Substitutions in a minibinder against a putative enzyme from Eubacteriales

The target is a putative enzyme from Eubacteriales, possibly a single domain of it.

Target sequence: MRLLSSKTSLRVRYSETDQMGIVYHANYLVWFEVGRSELFRELNLPYTQFEEQGLGLAVIEASCRYRKPSRYDDELVIITGIEHMSARGASFSYSVYREETLMAEGKTVHVFVDKDGRPANVRKFAIWQLLKPILEKQKNV

Starting binder sequence: SLKLEIKAPTRKEALEKLEKVFKELRKLLSEKGITDGEYYFRIKFEMEPEGVVLTFEFESEELTDEMEESFKEYLESFLKSLN

Folding the sequences together gives this model.
């Protein structure tokens, strides 16, 4: 069953902020990766299963719109969703909230790659049988 | 918008350079008193025979054309210093 979203809670750490306690802009990309990893874990497709088959998910595009600065010790919720998935790649959307306030939103686009970093067709890998239901589910949305 | 190209042998190295660029951009924005408002960035990877090119684009309504050109000039020099 495909979840409409996966929620990941975190608390901003000091190492993620500058001298004024404001989160570095690039750190949102790290948080997006955490949310993406958690989403896949919830789908019973932890990234280790891809790695065991010599398959990776390489970013080819990312964007983020910052609306409000996050600060040290803020408690944040990251909502991660699959925008699109195919046998060759995937795209995701992200929203970062502090309580009910939207702090940032973003998107990432990925391609499946083999261990040499070349584009791969996941249909040729055993993990395809686990991904297939996800592809079927996104068509009904 | 402020646009930069980052060249590196691998995606990992390009992202490491990007992280440093973000930190420098943060300092430049802070020096101009720009800490609020909405910001937008986009990155895109292009594979080339010798490595990767990461295209970085940054937008803020608070950046004047003069600031964009000045920041771009500084950041390009900064990137060269990393090689």
């Amino acid at each position: 069953m495909r979840l409409l979203s996966s929620k990941t809670s975190l608390r901003v750490r000091y190492s993620e902020t500058d001298q004024m306690g404001i989160v570095y802009h690039a750190n949102y990309l790290v948080w997006f990766e955490v949310g993406r990893s958690e989403l896949f874990r919830e789908l019973n497709l932890p990234y280790t299963q891809f790695e065991e088959q010599g398959l990776g998910l390489a970013v080819i595009e990312a964007s983020c719109r910052y609306r409000k600065p996050s600060r040290y010790d803020d408690e944040l919720v990251i909502i991660t969703g699959i925008e699109h998935m195919s046998a060759r790649g995937a795209s995701f959307s992200y929203s970062v909230y502090r309580e009910e306030t939207l702090m940032a939103e973003g998107k990432t686009v990925h391609v499946f790659v083999d261990k040499d970093g070349r584009p791969a067709n996941v249909r040729k890998f055993a993990i395809w049988q686990l991904l297939k239901p996800i592809l079927e589910k996104q068509k009904n949305v | 918008s402020l646009k930069l190209e980052i060249k590196a042998p691998t995606r990992k190295e390009a992202l490491e350079k990007l992280e440093k660029v973000f930190k420098e951009l943060r300092k430049l924005l802070s020096e101009k008193g720009i800490t609020d408002g909405e910001y937008y960035f986009r990155i895109k990877f292009e594979m080339e025979p010798e490595g990767v090119v990461l295209t970085f684009e940054f937008e803020s309504e608070e950046l004047t054309d003069e600031m964009e050109e000045s920041f771009k000039e500084y950041l390009e020099s900064f990137l060269k210093s990393l090689n």

All structures and effects described here are computed, by comparing predicted interfaces, and none is measured.

Design 1 changes the binder's F to Q at position 41, R to M at position 42 and K to L at position 44, all in its second strand. If these substitutions are made, the binder is predicted to bind far worse. Q41 keeps the backbone hydrogen bond to target C64 and adds a hydrogen bond to target Y66, but loses the ring's packing against target L29 and C64. M42 gives up a salt bridge to target E61, while position 44 stays peripheral. Placing a polar amide at a hydrophobic site is a plausible cause, though it is not isolated. The starting sequence remains the working design.

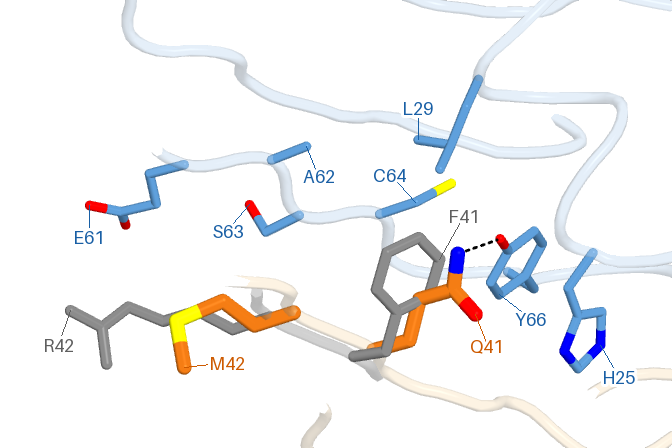
F to Q at position 41 and R to M at position 42 near target L29, E61 and C64, with old side chains gray, new ones orange and target residues blue. In every panel, a dashed line is a polar contact in that particular model; only those that persist from model to model count as bonds in the text.

Design 2 substitutes Y to S at position 39, F to W at position 41 and I to V at position 43. In this model, the binder appears to bind about as well as before, so none is kept. S39 loses side-chain packing on target H25 and Y66, but the larger W41 reaches H25 and retains target L29, perhaps compensating. All three positions preserve their backbone pairing with the target strand.

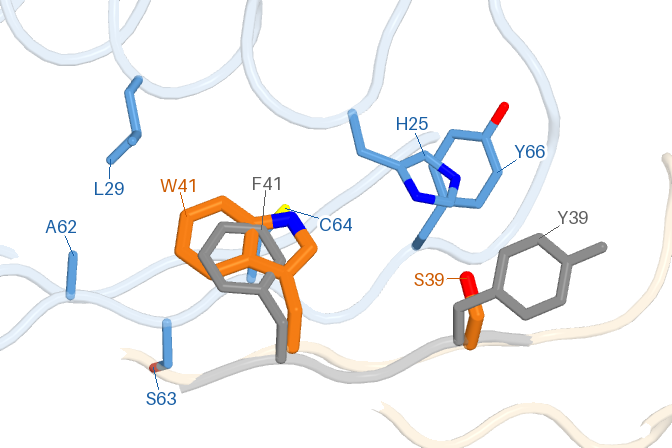
F to W at position 41 and Y to S at position 39, with target H25, L29 and Y66.

Design 3 substitutes E to D at loop position 38, F to Y at position 41 and I to V at position 43. Next to the working design, this variant is predicted to bind far worse and is discarded. D38 forms salt bridges with target R65 and R67, and V43 still rests on target A62. However, Y41 does not pack against target L29 here, and binder F45 loses its packing on target I60. Poorer hydrophobic contact may outweigh the extra charge pairing.

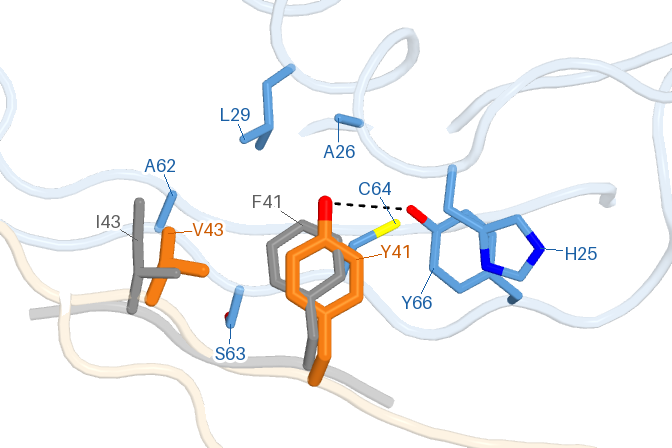
F to Y at position 41 and I to V at position 43, with target L29, A62 and C64.

Design 4 substitutes L to I at position 4, R to I at position 11 and R to E at position 26. With these changes, the binder is expected to bind worse, and they are dropped. Position 4 lies away from the interface. In the first helix, I11 cannot supply the arginine's hydrogen bond to the backbone of target V59. E26 gains hydrogen bonding to target H25 but forfeits the salt bridge to target D18, whose charge it now shares. Either loss could be responsible.

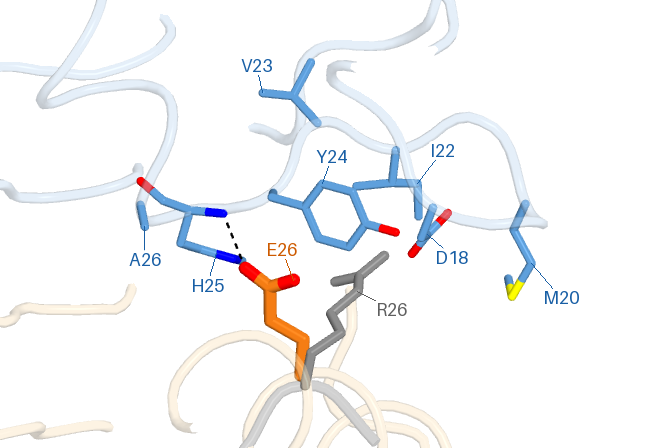
R to E at position 26, with target D18, Y24 and H25.

Design 5 substitutes R to K at position 42. In this model, binding appears essentially unchanged, and arginine stays. Lysine still lies against target S63 but makes no salt bridge to target E61, suggesting that this ion pair contributes little.

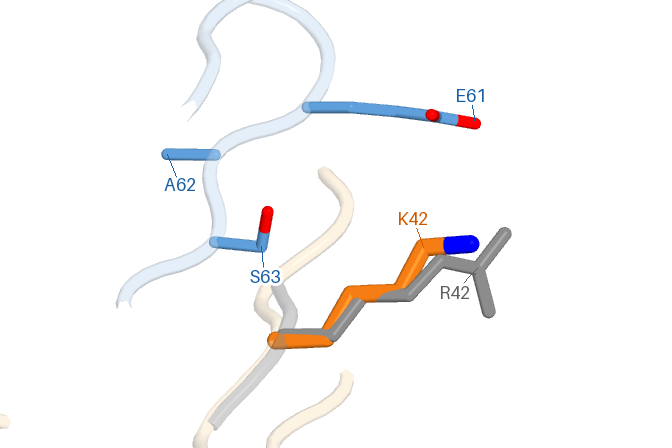
R to K at position 42, with target E61 and S63.

Design 6 substitutes F to A at position 22, G to N at position 37 and F to V at position 45. Compared with the working design, the variant is predicted to bind worse and is set aside. A22 only grazes target A26, whereas the phenyl ring covered target H25 and A26. V45 keeps its backbone bond to target I60 but no longer reaches target V59. Loop position 37 remains marginal. Shrinking two hydrophobic side chains probably costs buried surface, although their shares cannot be separated.

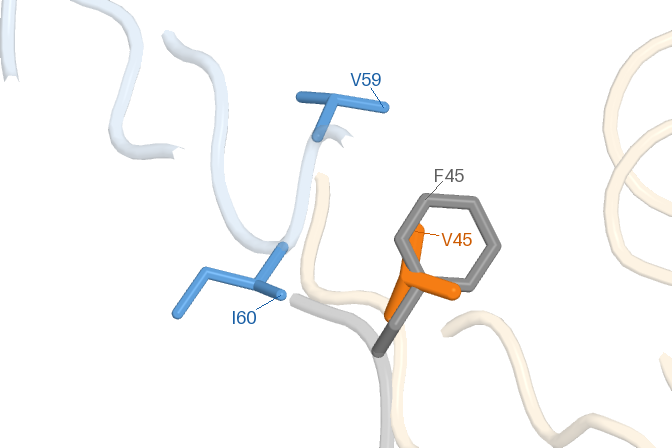
F to V at position 45, with target V59 and I60.

Design 7 substitutes R to Q at position 26. If this substitution is made, the binder is predicted to bind better. In place of the salt bridge, glutamine hydrogen-bonds to the target's D18 and H25 side chains and V23 and H25 backbone, and packs against its Y24 and H25. Binder T35 also gains contact with target I22. A compact, neutral amide that both donates and accepts hydrogen bonds seems well matched to this polar site. This becomes the working design.

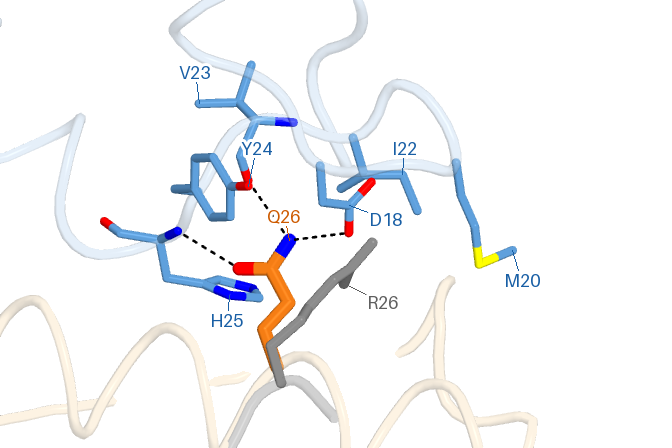
R to Q at position 26, with target D18, V23, Y24 and H25.

Design 8 substitutes K to P at position 7, F to M at position 22 and S to Q at position 60. In this model, the binder appears neither better nor worse at binding, and the working design stands. Binder positions 7 and 60 make no lasting contact with the target. M22 covers target H25 and A26 as phenylalanine does, so an aromatic ring seems unnecessary there.

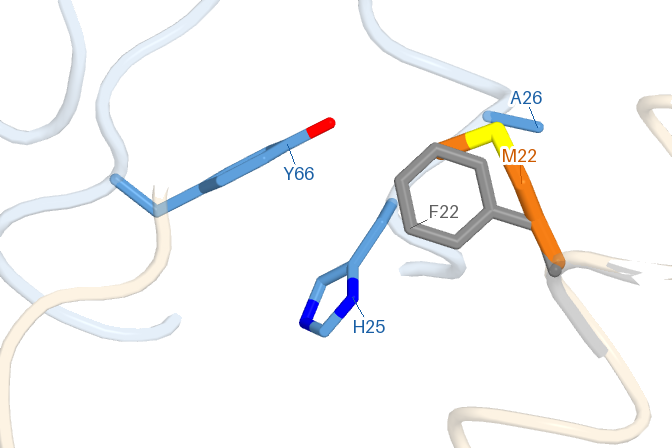
F to M at position 22, with target H25 and A26.

Design 9 substitutes K to R at position 44. Next to the working design, it is predicted to bind about equally well and is not adopted. Both basic side chains merely brush target I60 and E61.

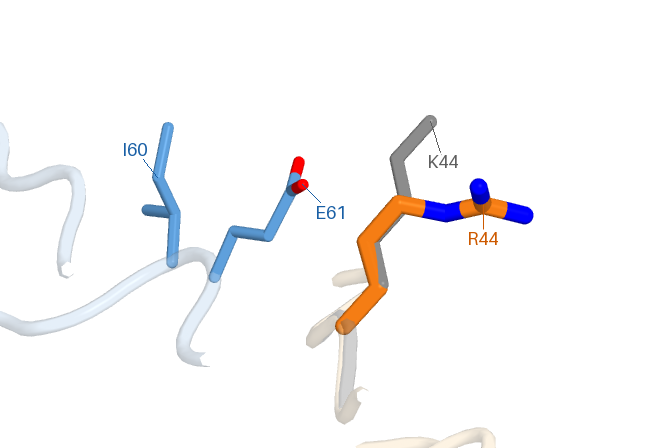
K to R at position 44, with target I60 and E61.

Design 10 substitutes D to E at loop position 36. With this change, binding is expected to stay about the same, so aspartate is retained. The longer acid trades a salt bridge with target R71 for packing on target P69. Either the two contacts are of similar value or neither matters much.

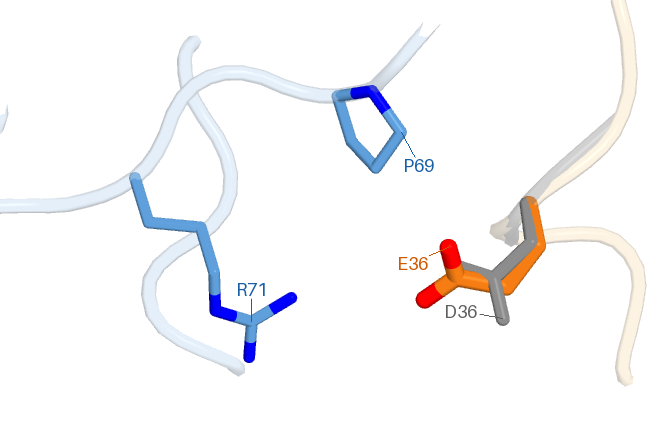
D to E at position 36, with target P69 and R71.

Design 11 substitutes Y to F at position 39. In this model, binding appears much the same, and the substitution is not kept. Packing on target H25 and Y66 persists, as does the backbone bond to Y66, so the hydroxyl seems dispensable.

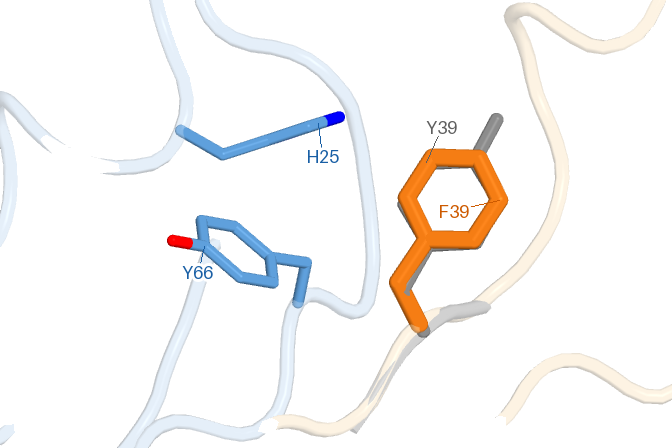
Y to F at position 39, with target H25 and Y66.

Design 12 substitutes Q to W at position 26. Relative to the working design, this variant is predicted to bind worse, so glutamine stays. Tryptophan still hydrogen-bonds to target D18 and packs on target I22 and H25, but the hydrogen bonds to target V23 and H25 disappear, along with packing on target Y24. A bulky ring that can only donate a hydrogen bond apparently cannot replace the amide.

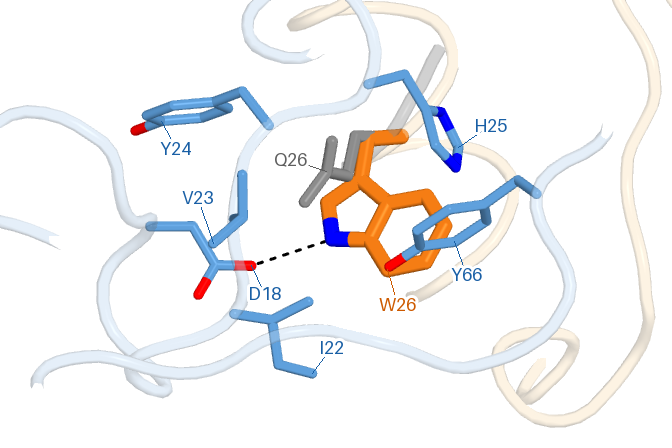
Q to W at position 26, with target D18, I22, V23 and H25.

Design 13 substitutes R to S at position 42. If it is made, the binder is predicted to bind about equally well, and it is not carried forward. In the working design the arginine's only steady contact is with target S63, which serine preserves. Neither length nor charge seems important here.

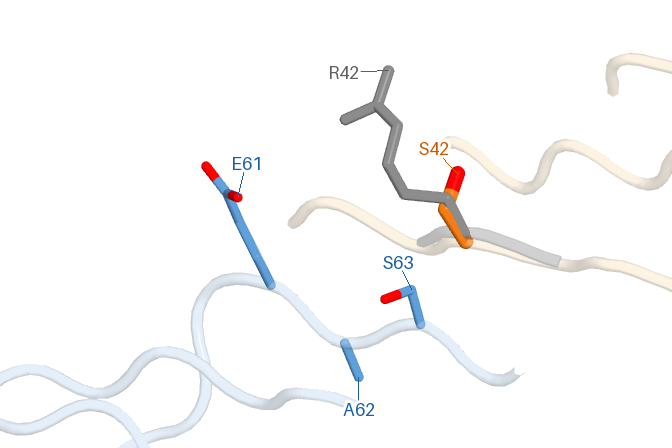
R to S at position 42, with target E61 and S63.

Design 14 substitutes F to L at position 22. In this model, leucine appears to leave binding about the same, and phenylalanine remains. L22 loses target H25 but still packs on target A26, which suggests that a medium-sized hydrophobic side chain suffices.

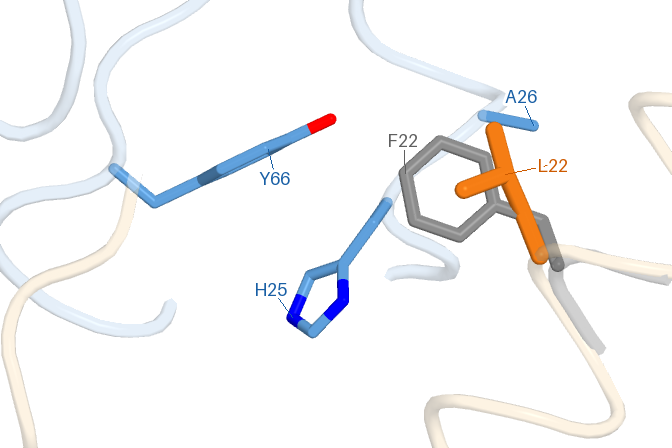
F to L at position 22, with target H25 and A26.

Design 15 substitutes Y to G at position 39, Y to E at position 40 and F to Y at position 41. Next to the working design, this variant is predicted to bind better. G39 keeps only the backbone bond to target Y66, and E40 lies along target R65 without touching target S63. Y41 packs on the target's H25, L29, C64 and Y66 and hydrogen-bonds to its H25 backbone. Binder F58 now reaches target Y66, binder E38 switches its salt bridge from target R67 to R65, and binder Q26 loses its bond to the H25 side chain. Removing the ring at position 39 may let Y41 settle as it could not in design 3, but no substitution here is tested alone. All three enter the working design.

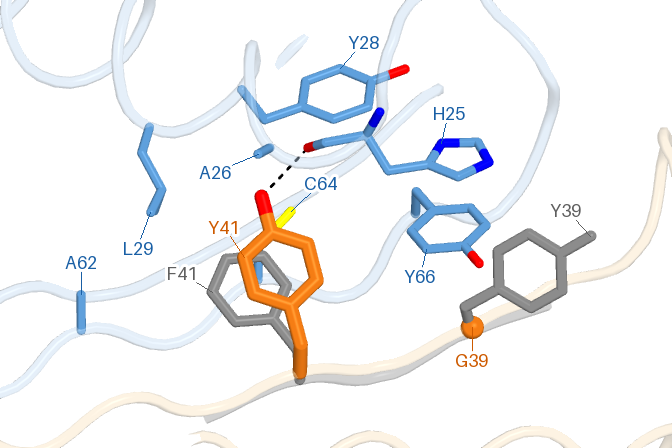
F to Y at position 41 and Y to G at position 39, with target H25, L29, C64 and Y66.

Design 16 substitutes F to M at position 22, E to W at position 40 and K to R at position 44. With these changes, the binder is expected to bind about as well, and none is kept. M22 again covers target H25 and A26, and W40 lies on target R65 as glutamate does. R44 gains a salt bridge to target E61, with no evident net benefit.

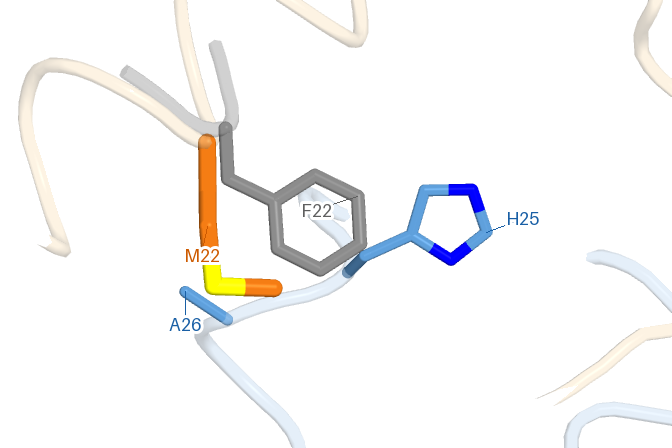
F to M at position 22, with target H25 and A26.

The best overall is design 15, which carries Q26, G39, E40 and Y41. Its interface is modelled with confidence, and it is predicted to bind far better than the starting sequence.

Final binder sequence: SLKLEIKAPTRKEALEKLEKVFKELQKLLSEKGITDGEGEYRIKFEMEPEGVVLTFEFESEELTDEMEESFKEYLESFLKSLN

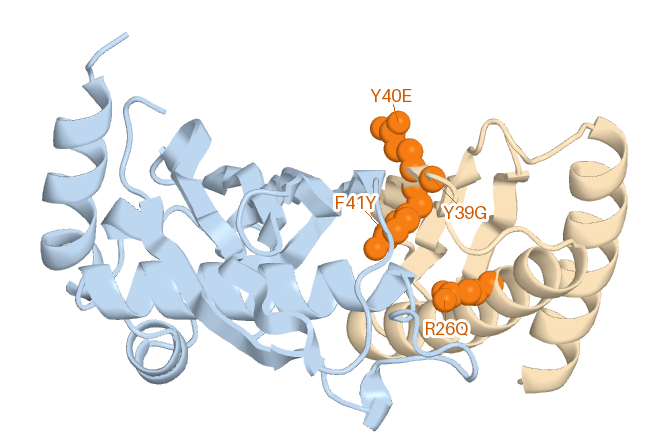
The final complex, with the target pale blue, the binder pale orange and side chains that differ from the start as orange spheres.

The predictions favor a binder strand whose positions 39, 41, 43 and 45 pair through the backbone with target Y66, C64, A62 and I60. Position 41 appears to need an aromatic ring that reaches target L29, with tyrosine favored in the company of G39 and E40. Glutamine is the best residue tried at position 26, where it hydrogen-bonds to target D18 and the nearby backbone. The models also support keeping R11 and F45 against target V59, and a medium or large hydrophobic residue at position 22 against target A26, though the evidence for needing them comes from combined substitutions.

Binder positions 36, 40, 42 and 44 seem tolerant, and their salt bridges show little predicted value. The models argue against tryptophan at position 26 and, less certainly, against an acid there, glutamine at position 41, tyrosine at position 41 together with D38 and V43, and shrinking positions 22 and 45 together.